User: The target is an acetyltransferase from Gammaproteobacteria.
Target sequence: MNGLNRATFPHYNETPMAISIIETRWDKHEAALRGLRQAVFIKEQHVPEELEWDGEDAAAIHFLALDAEQQPVGCIRLLPTGQISRLCVLSEQRNYGVGSSLLVAAEETARANGMKEIFLHAQTHATSFYEAAGFSVSGGIFMDANIPHRQMFKPLL
Starting minibinder: QSPEEQMARMTPEQRKNFIADLEKAKKELAEAKKKGASEKEIKEQEAAIKFMEENPSFYTKAETVR

Structure prediction before any mutation:
């Protein structure tokens, strides 16, 4: 008999999630991207609206995370410079690997486009998340949109 | 709610990460002062530390970057 031994597990919120990631452009998914960023950055984090909409979206590659019902639950932006930006996940969907999946998708696209490195300005509470993804801190702490940040980078091989 | 109340609502892992990041930021500020960093850089690092001390619950908001 193959016994089902339930090992003691670390405590964490885990629900199996059927998440799909799509690569997209601003003109194809503007409403979904705006809605996600408004909910997280503007409403939750109180980023001033004029700082959130920086004019870079039309030239960027965007990614959407969709749940099993095809509802947008997260996004990330990859600029032509190799900057990762605007990663956000709706609060109910956090800590289920959605952010990691978005980051992997953006990184793979950056690699496929021949970028030699990617970089980002992490809010300080998120630096451990990016370190686990292979990013390294590359500068001191600074303020952006009234929130503390650090620059981090990752060489692409 | 107070910083102490905010910390009480964090998971042990969130609290550990918060404490470690705050300690790192304070060490970096001290080093910047020793190296004669600009007044603007020092004030910005001080503002970030103050934000972190006043808002520990910010460390419950994972998976965001601007």
């Amino acid at each position: 008999m193959n016994g089902l031994n339930r090992a003691t597990f670390p405590h964490y919120n885990e629900t199996p999630m059927a998440i799909s990631i799509i690569e997209t452009r601003w003109d194809k998914h503007e409403a979904a991207l705006r809605g996600l960023r408004q909910a997280v950055f503007i409403k939750e984090q109180h980023v001033p609206e004029e700082l959130e909409w920086d004019g870079e979206d039309a030239a960027a590659i965007h990614f959407l995370a969709l749940d099993a019902e095809q509802q947008p639950v997260g996004c990330i932006r990859l600029l032509p410079t190799g900057q990762i930006s605007r990663l956000c996940v709706l609060s109910e969907q956090r800590n289920y690997g959605v952010g990691s999946s978005l980051l992997v998708a953006a990184e793979e696209t950056a690699r496929a486009n021949g970028m030699k490195e990617i970089f980002l300005h992490a809010q300080t509470h998120a630096t451990s998340f990016y370190e686990a993804a292979g990013f390294s801190v590359s500068g001191g702490i600074f303020m952006d949109a009234n929130i503390p940040h650090r620059q981090m980078f990752k060489p692409l091989l | 709610q107070s910083p102490e109340e905010q910390m009480a609502r964090m998971t042990p892992e969130q609290r550990k990460n918060f404490i470690a990041d705050l300690e790192k930021a304070k060490k970096e500020l001290a080093e910047a002062k020793k190296k004669g960093a600009s007044e603007k850089e020092i004030k910005e690092q001080e503002a970030a530390i103050k934000f972190m001390e006043e808002n520990p619950s910010f460390y419950t908001k994972a998976e965001t970057v601007r």
All structures and binding changes here are computed by a prediction model rather than measured.

What does F51M+M52I+R66E do?

Model: Predicted binding is about unchanged, so the start remains the working design. The pose shifts: in the binder's third helix, M51 moves to target M143 while I52 takes over P148. At the tip of the tail, E66 gives up arginine's salt bridge to target E52 and only grazes F129. New helix contacts may offset that loss.

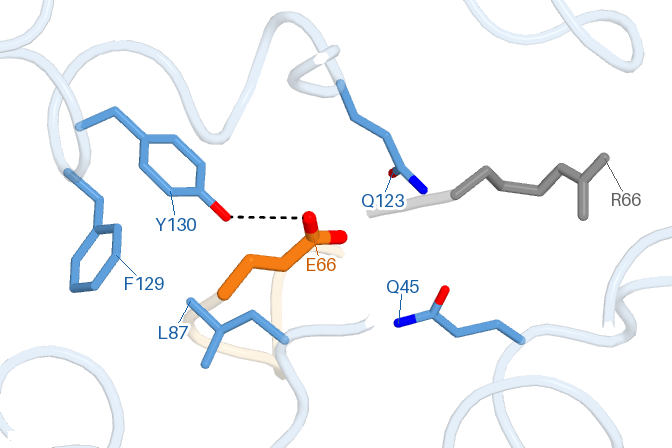
R66E is overlaid near target L87, F129 and Y130, with the old side chain gray, the new one orange and target residues blue. Here and below, any dashes link polar atoms that lie close in one sampled model; the text goes by what most predictions agree on, which may be fewer bonds.

User: How about M52L+E63N+V65F?

Model: This is a much better predicted binder and becomes the working design. Binder L52 settles against target P148, which methionine only brushed. In the tail, N63 adds target A126 to its F129 contact, while F65 keeps valine's backbone hydrogen bonds and lies among target I84, L87, L120 and Y130. Fuller hydrophobic packing may help, though no mutation can be credited alone.

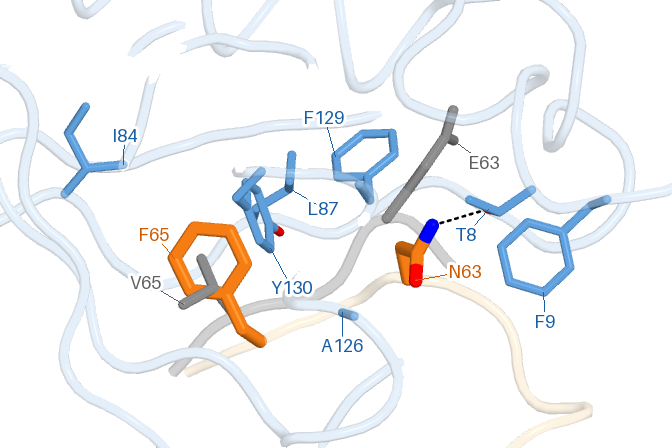
V65F and E63N are shown with target I84, L87, A126, F129 and Y130.

User: And L52V+N63T?

Model: The pair is predicted to destabilize the complex greatly. Binder V52 still reaches target P148, but T63 leaves A126 and F129 for R94. Binder E44 and R66 also lose hydrogen bonds to the target backbone, so the damage may extend beyond the mutated sites.

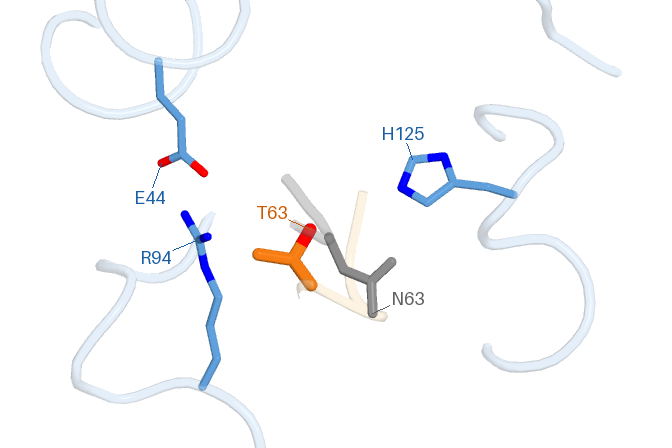
N63T is overlaid near target E44, R94 and H125.

User: What happens with D21L+A25F, in the second helix?

Model: It is a far poorer predicted binder. Both positions had little contact; now L21 meets target H125, and F25 meets T124 and I141. However, binder K24 loses target R150 and A48 loses I141, suggesting that the added bulk displaces existing packing.

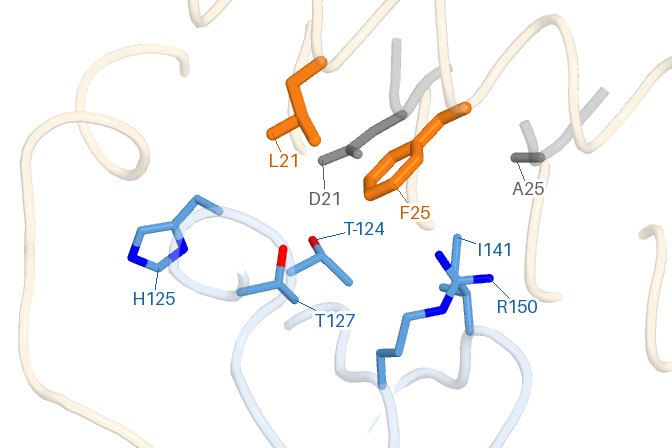
A25F and D21L are shown with target T124, H125 and I141.

User: What about L52M+F58M+N63E?

Model: The model predicts strong destabilization. Positions 52 and 63 revert to their starting residues: M52 loosens from target P148, though E63 gains hydrogen bonds to the backbone of N95 and G99. In the fourth helix, F58 spanned target Q123, H125, I147 and P148, whereas M58 keeps only H125. Neighboring Y59 also loses target T124, so weakening this aromatic pair may be costly.

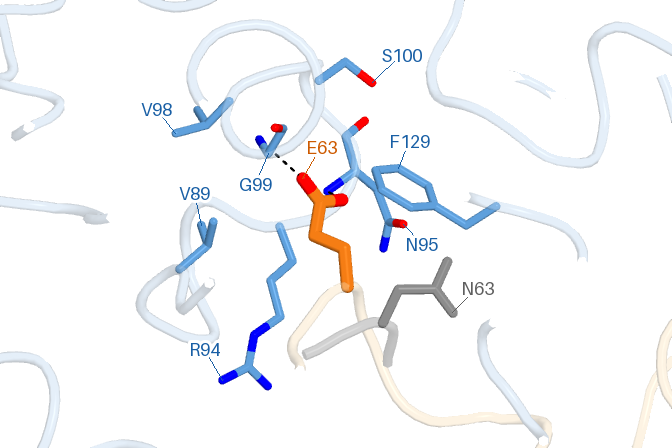
N63E is shown with target V89, N95, G99 and F129.

User: How does F65Y+R66F fare?

Model: It is predicted to stabilize the complex and becomes the working design. The pose shifts, and F66 takes over target L87 and Y130 from position 65, also touching F129. Y65 moves to target V40 and Q45 and hydrogen-bonds to target E44. Arginine's salt bridge is gone, but the arrangement plausibly suits both rings, with phenylalanine in a hydrophobic patch and tyrosine among polar groups.

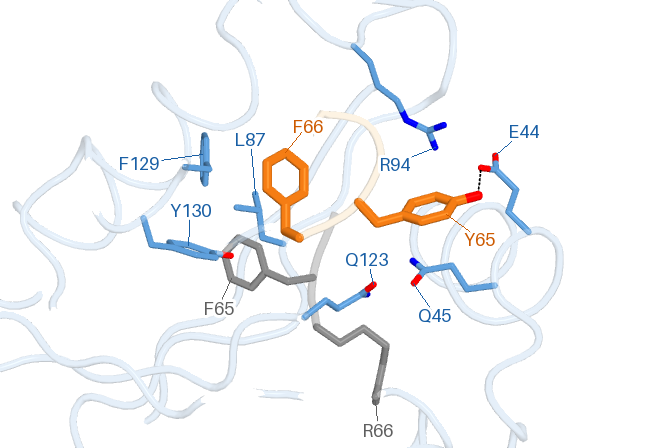
R66F and F65Y are overlaid near target E44, Q45, L87, F129 and Y130.

User: What does K61R+N63S+F66L change?

Model: This makes a poorer predicted binder. R61, in the fourth helix, adds a hydrogen bond to target Q45, and S63 stays as peripheral as asparagine was. L66 retains target F129 but loses L87 and Y130, perhaps because leucine fills that patch less fully.

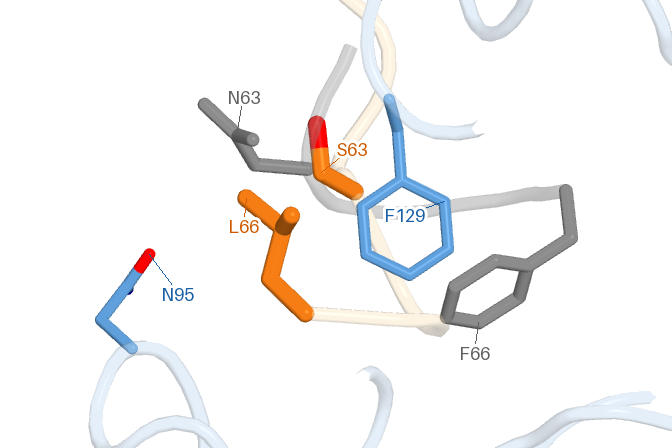
F66L and N63S are overlaid near target N95 and F129.

User: And E44F+Y65A?

Model: A large destabilization is predicted. Binder E44, in the third helix, rested against target F142, but F44 finds no lasting partner. A65 loses tyrosine's contacts with target V40 and Q45 and its hydrogen bond to target E44. Either loss could matter.

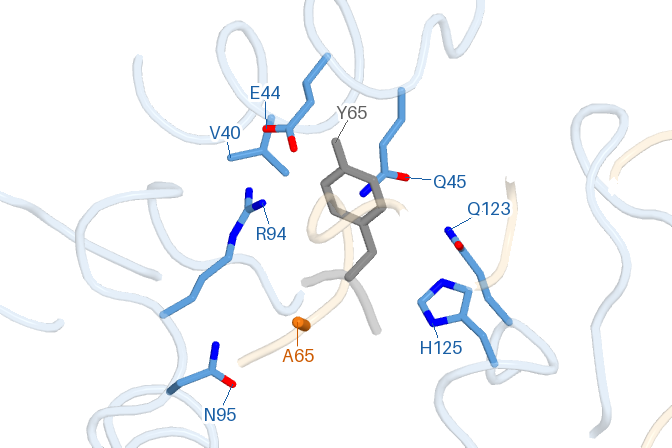
Y65A is shown with target V40, E44, Q45 and R94.

User: What about E28Y+Q45L+A48F?

Model: It is a much poorer predicted binder, and the model cannot place it reliably. In the working design, binder E28 forms a salt bridge with target R150, Q45 touches I141, and A48 sits against I141, F142 and M143. Losing the charge or crowding alanine's spot could be responsible, but the uncertain pose cannot tell us.

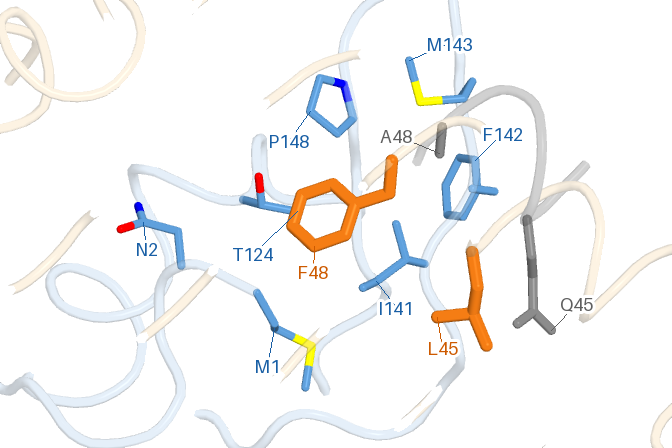
A48F and Q45L are shown with target I141, F142 and M143.

User: How does F58L+N63K do?

Model: It is predicted to destabilize the complex substantially. Binder L58 keeps target H125 and P148 but loses I147, and Y59 no longer nestles against T124. K63, like asparagine, hardly engages the target, which points tentatively to the missing ring at 58.

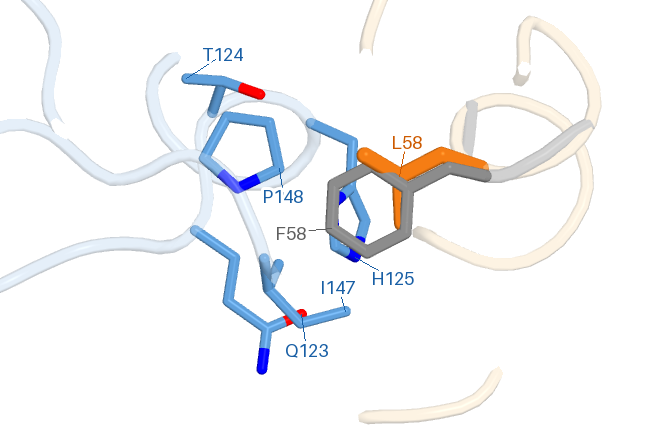
F58L is shown with target T124, H125, I147 and P148.

User: What comes of D21E+A25N+N63Y?

Model: A far poorer predicted binder results, with no dependable pose. Binder A25 lay against target I141, where polar asparagine may fit badly, while D21 and N63 made only glancing contacts. The cause remains unresolved.

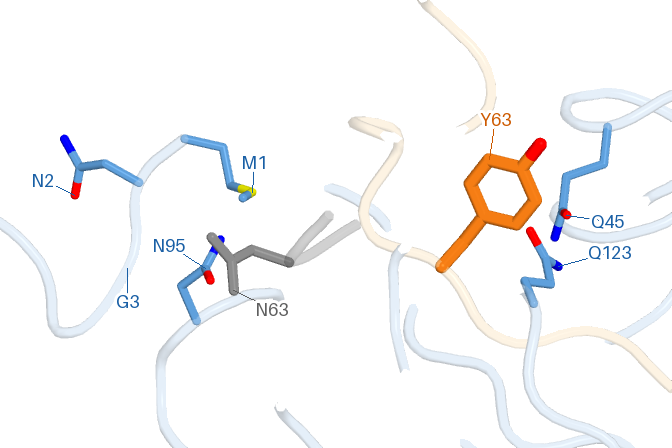
N63Y is laid onto the working design's pose near target Q45, N95 and Q123.

User: And F58Y+Y59H?

Model: These mutations are predicted to destabilize the complex sharply. Binder Y58 preserves phenylalanine's packing and adds a hydrogen bond to target Q123. The shorter H59, however, loses tyrosine's hydrogen bonds to target T124 and scarcely reaches H125, making it the likelier culprit.

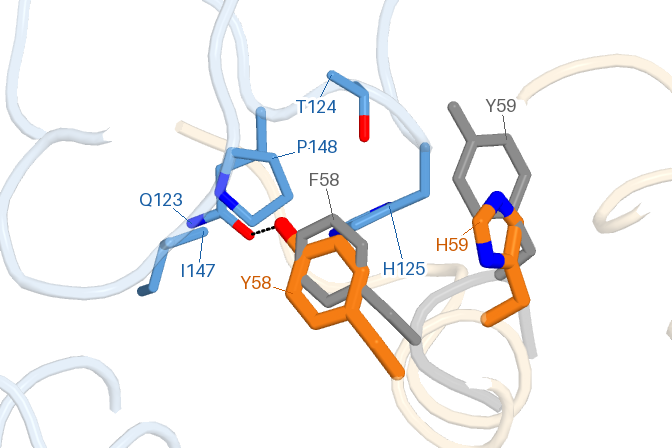
F58Y and Y59H are shown with target Q123, T124, H125 and P148.

User: What does E44V+F58A+Y65V do?

Model: It yields a much poorer predicted binder, in a shifted pose. Binder V44 still touches target F142, but A58 loses most of phenylalanine's contacts, and V65 trades target V40, E44 and Q45 for R94. Y59 also loses its hydrogen bond to target T124. Removing both rings probably leaves too little to hold this region.

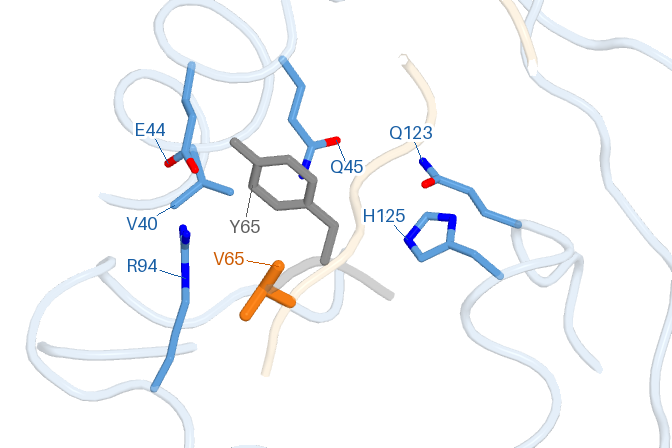
Y65V is shown with target V40, E44, Q45 and R94.

User: How about N17K+T64K?

Model: This variant is predicted to stabilize the complex and becomes the working design. In the second helix, N17 had no consistent partner, whereas the longer K17 lies along target H125 and hydrogen-bonds to T127. Binder K64 keeps threonine's backbone hydrogen bond to target R94, while Y65 gains H125 and F66 bonds to the G99 backbone. Lysine's reach at 17 may help, but the tail changes too.

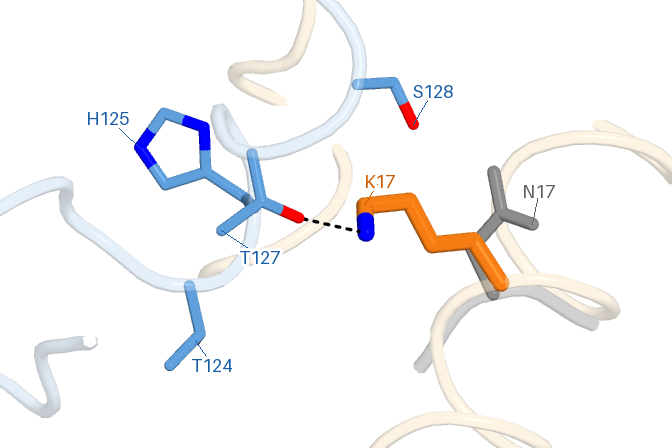
N17K is shown with target T124, H125, T127 and S128.

User: What happens with K17Q+F66R?

Model: The result is a poorer predicted binder. Q17 hydrogen-bonds to the backbone of target H125 but loses T127. R66 touches target A126 and F129, giving up L87, Y130 and the G99 backbone bond. A charged side chain probably suits that hydrophobic patch less well.

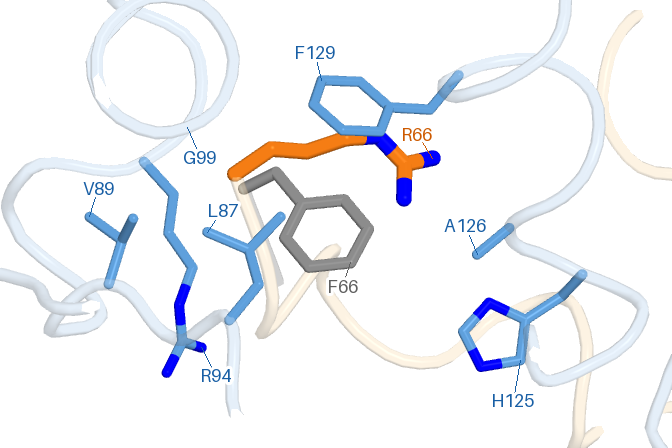
F66R is shown with target L87, G99, A126 and F129.

User: And K17R+Y59S?

Model: Predicted destabilization is severe. Despite keeping the charge, binder R17 holds neither target H125 nor T127. The small S59 loses target T124 and only skims H125, echoing H59, though the two mutations' effects cannot be separated.

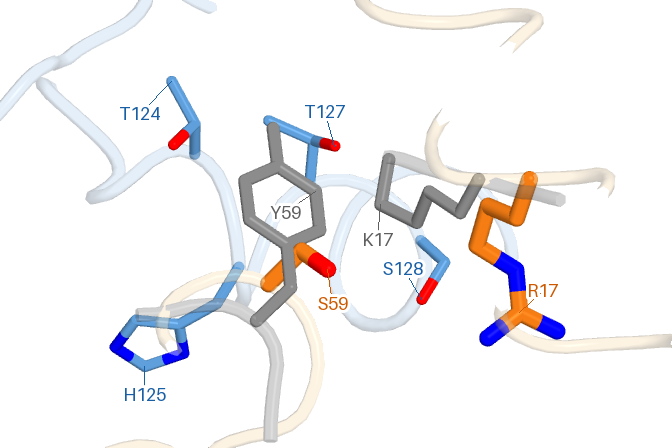
K17R and Y59S are shown with target T124, H125 and T127.

User: What about Q45I+F51Y?

Model: Predicted stability stays about level, so the working design stands. Binder I45 touches target I141 just as glutamine did. Y51 keeps target P148 but loses M143, which binder E44 now leans against. Both third-helix positions seem to tolerate some variation.

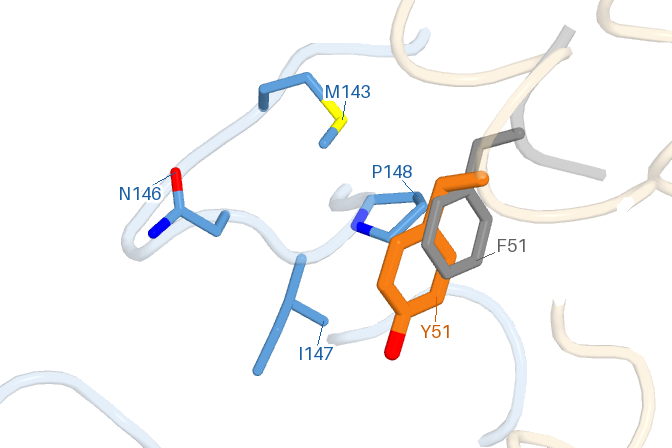
F51Y is shown with target M143, N146, I147 and P148.

User: Which design is best overall?

Model: It is the working design carrying N17K+M52L+E63N+T64K+F65's successor Y65 (V65Y overall)+R66F, a far better predicted binder than the start, with a confidently modelled interface.
Final sequence: QSPEEQMARMTPEQRKKFIADLEKAKKELAEAKKKGASEKEIKEQEAAIKFLEENPSFYTKANKYF

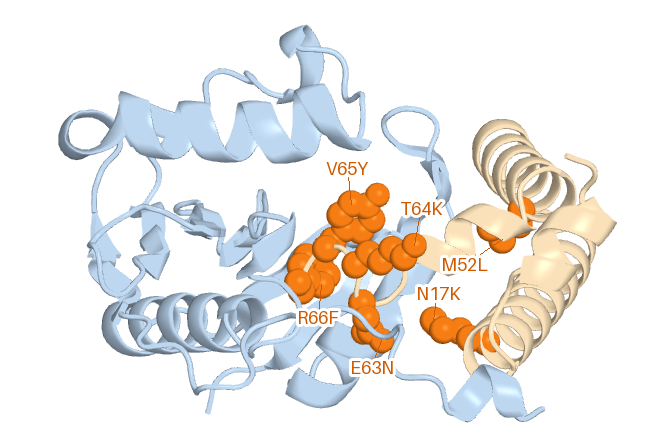
The final complex is shown with the target pale blue, the binder pale orange and side chains that differ from the start as orange spheres.

User: What does this target want from a binder?

Model: The predictions favor aromatic side chains in the fourth helix and tail. Binder F58 spans target H125, I147 and P148, and Y59 hydrogen-bonds to T124. Y65 lies by target Q45 and H125, while F66 covers L87, F129 and Y130, with the tail's backbone bonding to R94, N95 and G99.

Around these, they favor leucine at 52 against target P148, lysine at 17 reaching H125 and T127, an acidic residue at 28 facing R150, and small alanines at 25 and 48 beside I141. Binder positions 45 and 51 look more forgiving.

They disfavor shrinking the rings at 58, 59, 65 or 66 in this pose, and enlarging 25 or 48. Because every variant combines mutations, these preferences are inferences, and an added contact alone does not ensure better predicted binding.